The surface that the binder covered was a largely hydrophobic helical stretch of the target, a DUF7793 domain-containing protein from Myxococcota, bordered by loops and several arginines. The binder was a 74-residue miniprotein. All structures here were computed, and every statement about binding came from a prediction for the modelled interface, with nothing measured.

Target sequence: MIPVDQWQHLGSSSNAEFYLVETEILAVVPYERCEDNEKTARESLAFQTAHWRSVGHRGAAIIFMDRVLVQDGGARTVYEEESHGLLTTCFALVGETFFGRVTASVYTGLKKPAIPTQVFRSLEDALPWIRETNRVRGGRI

Starting binder sequence: SREELKEAIGDFVLEQPREFLRALTSPQTVEFNGHRFTLRREGNEVVVRVRPVSASPAEERTFAFNEDGQLQER

In silico complex, binder last:
């Protein structure tokens, strides 16, 4: 269960809801069986960038991969080419299910993102890595 | 090559998720994007055999998604 009730809701895109987990940590929560393409990928990265710009500092994004059913070549290209935003410190891909971890691992194995990106079995496992990455790569814009 | 077959497996998983998900409960044989895949769950892993459709069966290579979701050649 994704504990969205513990987080501040920031907004939504056509395929996901966005939450603030901590000052320097966003959560991207796709709708169930989400299909991700060039347009939705751009929406997600644009939302994230706008948030960090509005608060004046960098931060990380957690993506709950169990909810992603399809991610086509257009989305993968967007994440490869446009995830180099100066404002995002890292991507943490959380897959509590086998399929979610497979999807996440395929994505990172096919085209390595320009920023630190790792796959985790749980939110709890991801948080220490995220916090250390934010210590190194975070800070004011 | 090994890397080309890994890429083909990745494209398959991301673009044919229903077929991959079916392999979790029963073996699947699928042709996708010029490659022939056979997928079978073995315990906590999914074993994938792959070759180009145009290649002989002797050129088939075997991989597995381990329980962490990572693809490794067997």
């Amino acid at each position: 269960m994704i504990p969205v009730d513990q987080w501040q809701h920031l907004g939504s895109s056509s395929n996901a809801e966005f939450y603030l987990v901590e000052t320097e940590i966003l959560a991207v929560v796709p709708y169930e069986r989400c299909e991700d393409n060039e347009k939705t990928a751009r929406e997600s990265l644009a939302f994230q960038t706008a948030h960090w710009r509005s608060v004046g500092h960098r931060g990380a994004a957690i993506i709950f991969m169990d909810r992603v059913l399809v991610q086509d070549g257009g989305a993968r290209t967007v994440y490869e080419e446009e995830s180099h935003g100066l404002l995002t410190t890292c991507f943490a891909l959380v897959g509590e299910t086998f399929f979610g971890r497979v999807t996440a691992s395929v994505y990172t194995g096919l085209k390595k993102p320009a920023i630190p990106t790792q796959v985790f079995r749980s939110l709890e496992d991801a948080l220490p890595w995220i916090r250390e990455t934010n210590r190194v790569r975070g800070g004011r814009i | 090559s090994r890397e080309e077959l890994k890429e083909a497996i990745g494209d398959f998983v991301l673009e044919q998720p229903r077929e991959f998900l079916r392999a979790l409960t029963s073996p699947q044989t699928v042709e996708f994007n010029g490659h022939r895949f056979t997928l079978r769950r073995e315990g906590n892993e999914v074993v994938v055999r792959v070759r180009p459709v145009s290649a002989s069966p002797a050129e088939e290579r075997t991989f597995a998604f381990n329980e962490d979701g990572q693809l490794q050649e067997r």

At the outset, the binder's first two helices and part of its sheet lay against the target's Phe98, Phe99, Val102, Val106 and Leu110. Around this patch, acidic binder residues paired with the target's Arg76 and Arg121.

The first mutant was D68P, and on this prediction it would make binding no different. Asp68, in a binder loop, had formed a salt bridge with the target's Arg121. Proline only grazed Arg101, Ser105 and Arg121, but the binder's neighbouring Glu67 gained a salt bridge with Arg101, which may have offset the loss. The starting design was kept.

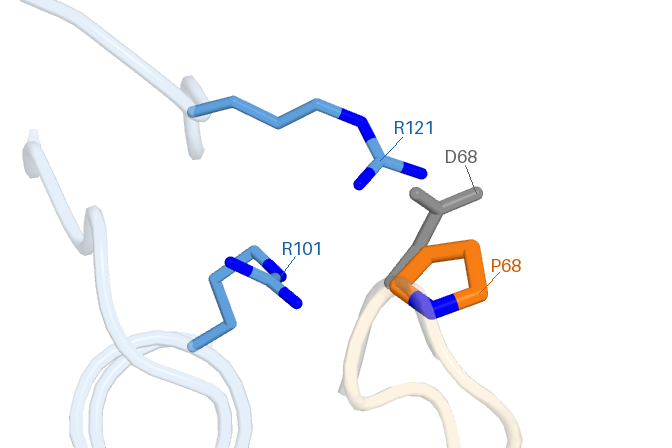
D68P beside the target's Arg101 and Arg121, with the old side chain in gray, the new one in orange and target residues in blue. These views use one predicted model apiece and draw its polar contacts as dashes; the text goes by what most predictions agree on, which may be fewer bonds.

It seemed that Q70E left predicted affinity for the target about where it was. Gln70, on the binder's fifth strand, only brushed the target's Ser105, and glutamate did the same. The added charge apparently found no partner, and the substitution was not adopted.

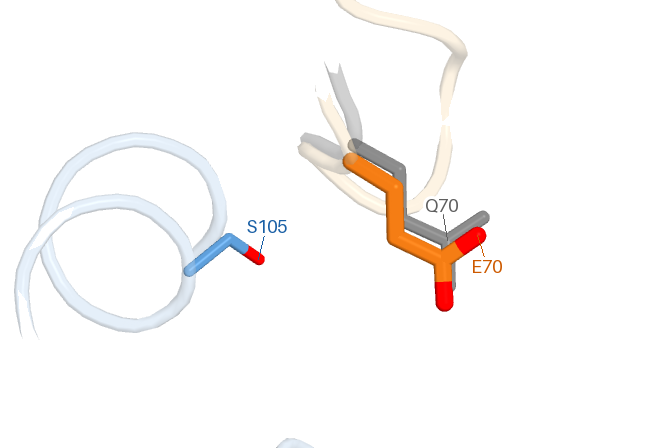
Q70E near the target's Ser105.

For the E15P mutant, the predicted strength of binding shrank sharply. Glu15, in the binder's first helix, had made a salt bridge with the target's Arg76. With proline, the binder could not be placed reliably on the target. Proline lacks both the charge and the backbone NH used in helical hydrogen bonding, so either loss could have contributed.

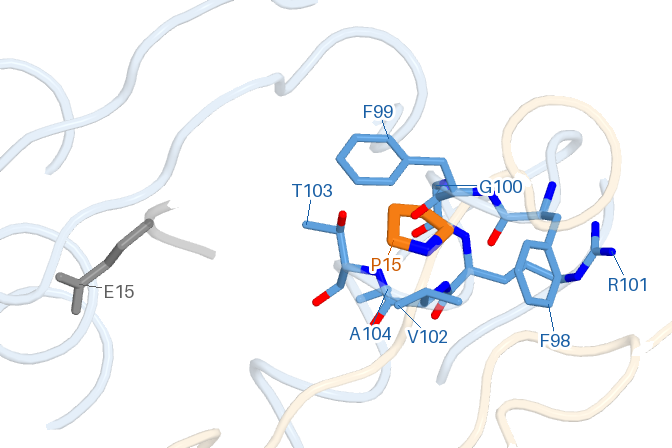
E15P laid onto the earlier design's pose, with target residues Phe98 to Ala104.

On this prediction, V46W would make binding weaker. Val46, on the binder's third strand, had rested against the target's Phe98. Tryptophan reached Phe99 and Val102 as well, but the binder's Phe20 lost both target phenylalanines and its Val13 lost Val102. The large ring seems to have crowded out neighbours that already fitted well.

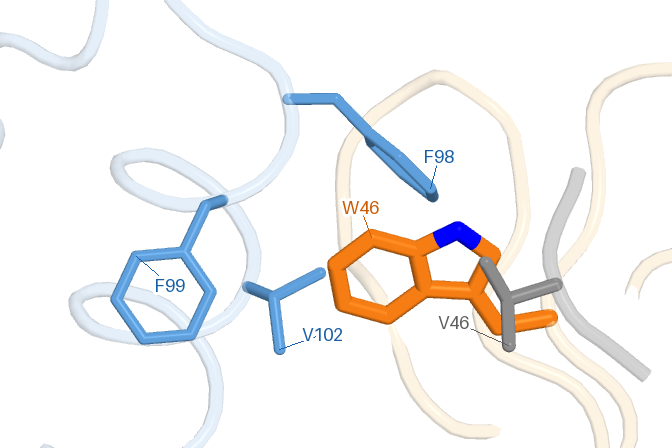
V46W with the target's Phe98, Phe99 and Val102.

F65Q appeared to leave predicted affinity far lower. Phe65, on the binder's fourth strand, had lain against the target's Phe98, Val102 and Val106, and the glutamine mutant gave no dependable bound structure. A polar amide was presumably a poor replacement for an aromatic ring on so greasy a surface.

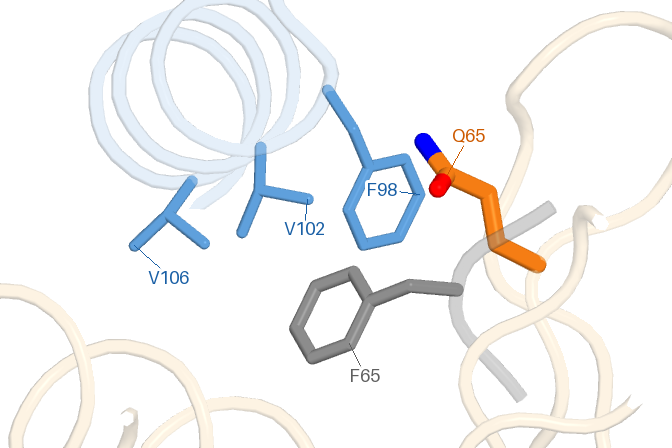
F65Q laid onto the earlier design's pose, with the target's Phe98, Val102 and Val106.

With L14A, the computed strength of binding grew. Leu14, in the binder's first helix, had contacted the target's Arg76, Thr103 and Val106. Alanine kept Arg76, gave up the other two and settled against Gln71, forming a backbone-to-backbone hydrogen bond with it. The smaller side chain may have let the helix approach more closely. This mutant became the best design so far.

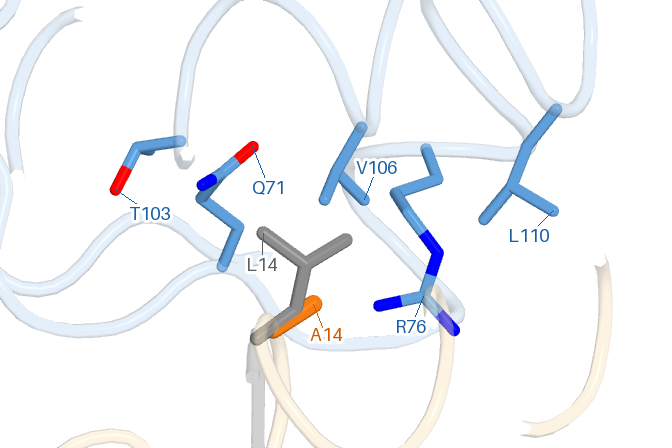
L14A among the target's Gln71, Arg76, Thr103, Val106 and Leu110.

According to the prediction, adding E67Y would make binding much weaker. In the best design so far, the binder's loop residue Glu67 made a backbone hydrogen bond to the target's Arg101 and a salt bridge with Arg121. Tyrosine left the binder's position uncertain. A carboxylate suits a site flanked by arginines, and a bulky neutral ring probably could not stand in for it.

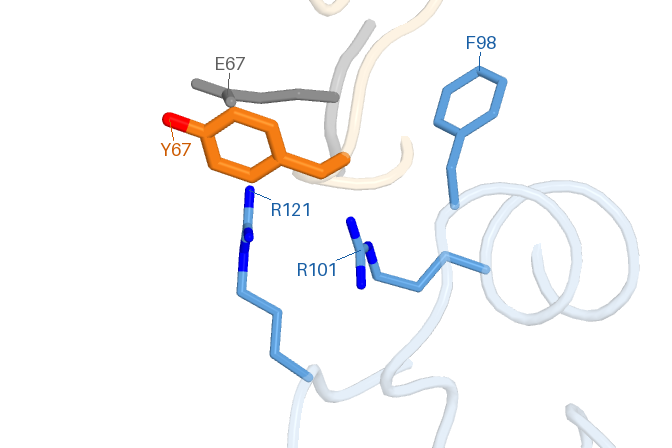
E67Y laid onto the earlier design's pose, with the target's Phe98, Arg101 and Arg121.

It seemed that P17L left modelled affinity far lower. Pro17, in the binder's second helix, had nestled against the target's Leu69, Val70 and Phe99. Leucine kept Leu69 and Phe99 but lost Val70, while the binder's Phe20 came away from Phe98. Both residues are nonpolar, so proline's compact shape or its restraint on the backbone was probably what mattered.

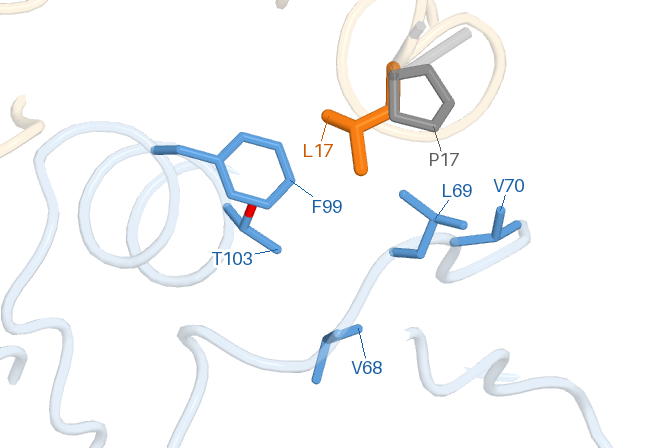
P17L with the target's Val68, Leu69, Val70, Phe99 and Thr103.

For the E15Y mutant, the expected strength of binding fell steeply. Tyrosine gave up the glutamate's salt bridge with the target's Arg76 and instead lay against Gly73, hydrogen bonding to its backbone. The binder's Ala14 also lost touch with Arg76. The new contacts apparently did not make up for the old ones.

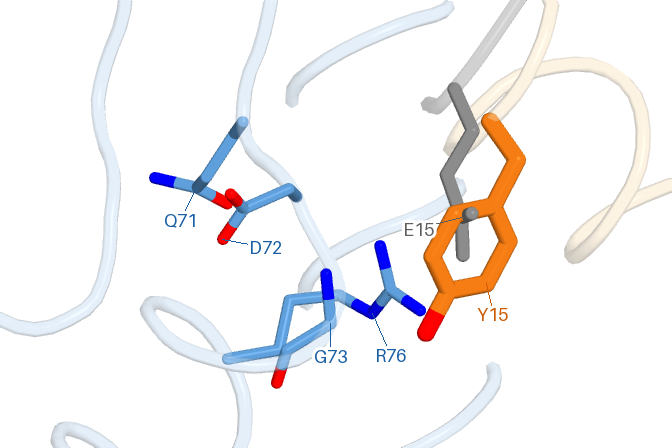
E15Y near the target's Gln71, Asp72, Gly73 and Arg76.

On this prediction, E15K would also make binding much weaker. Lysine made no lasting contact with the target, and the binder's Ala14 again parted from Arg76. A positive charge had replaced the arginine's negative partner, so repulsion may have added to the cost of removing glutamate.

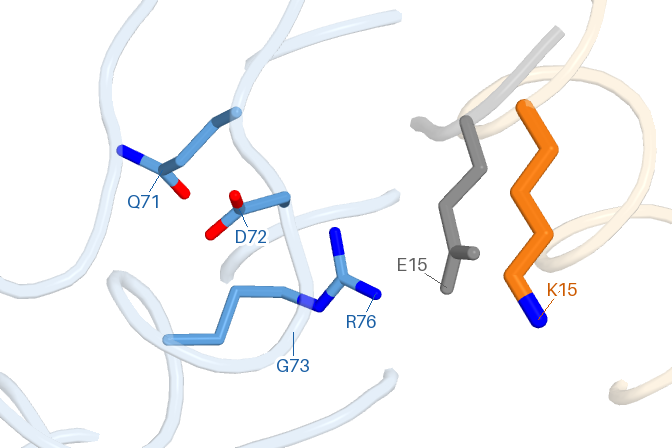
E15K near the target's Gln71, Asp72, Gly73 and Arg76.

V13M+E15Q+Q70H appeared to leave predicted affinity much lower. In the binder's first helix, Met13 touched the target's Val106 as valine had, whereas Gln15 lost the salt bridge with Arg76 and found no stable replacement. His70, like glutamine, only skimmed Ser105. The lost charge pair was a plausible cause, given the other results at position 15, but no substitution here was tested alone.

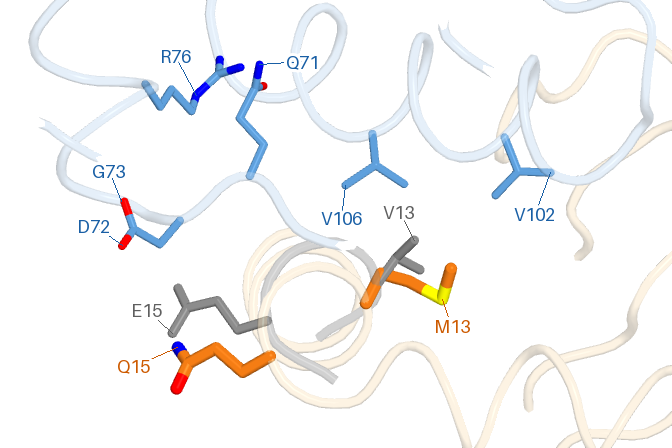
V13M and E15Q with the target's Gln71, Asp72, Gly73, Arg76, Val102 and Val106.

For the D11Y mutant, the predicted strength of binding grew. Asp11, in the binder's first helix, had formed a salt bridge with the target's Arg76. Tyrosine leaned on Leu110 instead, and the binder's Ala14 exchanged Arg76 for Tyr107, suggesting that nonpolar contact served this helix better. Glu15 also lost its salt bridge, so that pairing was dispensable here and may not fully explain the earlier results at position 15. D11Y joined L14A in the best design so far.

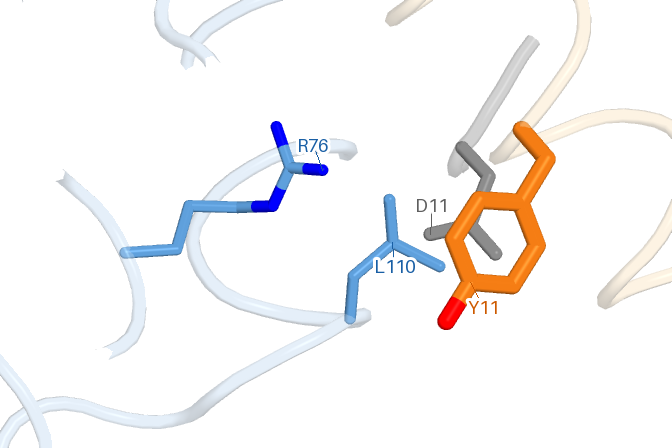
D11Y with the target's Arg76 and Leu110.

On this prediction, Y11D+R18D+L21E would make binding far weaker. The binder's Asp11 and Glu15 regained their salt bridges with the target's Arg76, while position 11 lost Leu110 and Ala14 lost Tyr107. In the second helix, Asp18 made only glancing contact with Arg33 and Leu69, much as arginine had with Leu69. Glu21 stayed against Phe99, putting a charge where leucine had offered a nonpolar surface. The reversion undid a known gain and Glu21 may have added a penalty, but their shares could not be separated.

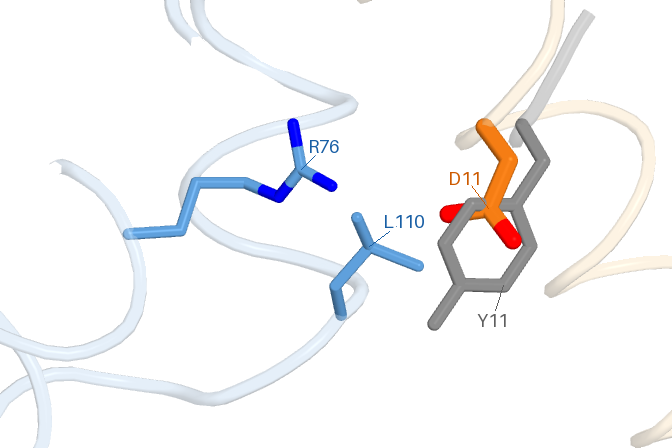
Y11D with the target's Arg76 and Leu110.

It seemed that A14N+N66M+Q70M left computed affinity far lower. The binder's Asn14 hydrogen bonded to the target's Arg76 in place of alanine's contact with Tyr107. On the strands, Met66 and Met70 remained at the fringes of Phe98 and Ser105, like the residues they replaced. The binder's Asp68 also lost its salt bridge with Arg121. A preference for a small residue at position 14 would fit both this result and L14A, though the combination could not establish it.

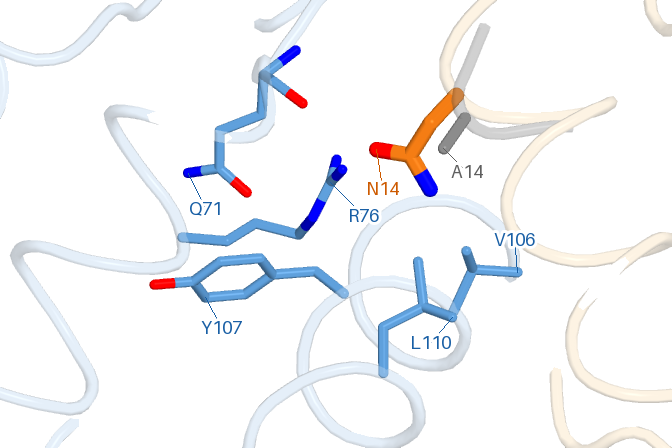
A14N among the target's Gln71, Arg76, Val106, Tyr107 and Leu110.

With S1G+G10M+Q70T, the modelled strength of binding grew. Gly10, in the binder's first helix, had hardly reached the target's Val106 and Leu110, whereas methionine lay across both and Gly109. Position 1, at the binder's tip, stayed clear of the target, and Thr70 still only brushed Ser105. The gain came despite the loss of the salt bridge between the binder's Asp68 and Arg121. Methionine filling a nonpolar gap was an appealing explanation, but it was never tested alone. All three substitutions were carried into the best design so far.

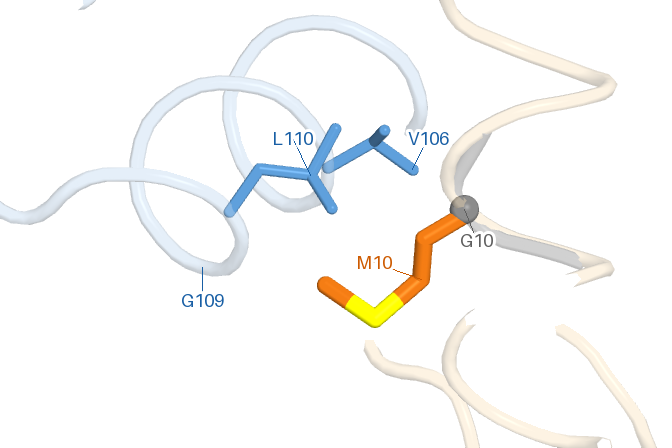
G10M with the target's Val106, Gly109 and Leu110.

The prediction for F65E was that it would make binding much weaker. With the binder's Phe65 no longer covering the target's Phe98, Val102 and Val106, no trustworthy arrangement of the complex emerged. As with glutamine, a polar group had replaced the ring, and burying a charge here would probably be costlier still.

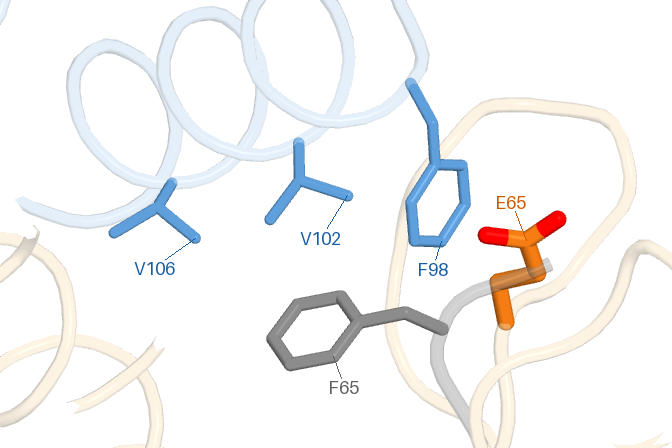
F65E laid onto the earlier design's pose, with the target's Phe98, Val102 and Val106.

The best design overall was S1G+G10M+D11Y+L14A+Q70T. It was predicted to bind far more strongly than the starting design, and its interface was modelled with confidence.

Final binder sequence: GREELKEAIMYFVAEQPREFLRALTSPQTVEFNGHRFTLRREGNEVVVRVRPVSASPAEERTFAFNEDGTLQER

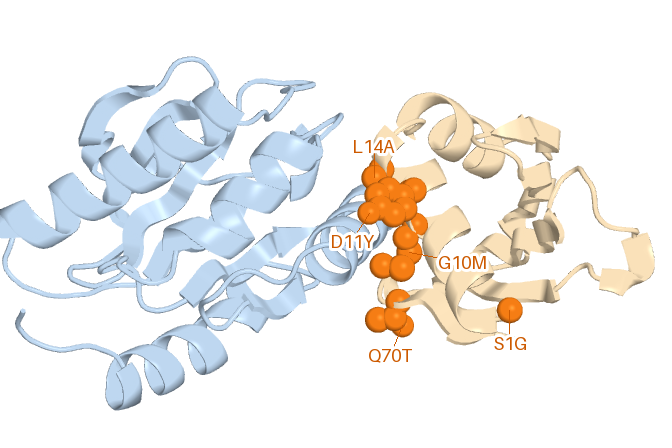
The whole final complex, with the target in pale blue, the binder in pale orange and the side chains that differ from the start as orange spheres.

For this target, the predictions favored close nonpolar coverage of the helical stretch from Phe98 to Leu110. On the binder, that meant an aromatic ring at position 65, compact residues at Pro17 and Val46, and hydrophobic support from Phe20, Leu21 and Leu24 around the target's Phe98 and Phe99. Along the binder's first helix, they favored tyrosine at 11 against Leu110, a small alanine at 14 against Tyr107 and, less certainly, methionine at 10 beside Val13, both touching Val106.

At the rim, the predictions favored keeping the binder's Glu67 near the target's Arg101 and Arg121. Glu15 was also the safer choice, although it was varied only before D11Y removed its salt bridge. Asp68 and Gln70 each tolerated the replacement tried alone. The changes to avoid were polar or charged residues at 65, extra bulk at 17 or 46, and probably a larger residue at 14 or a return to salt bridges with Arg76 at the expense of nonpolar contact.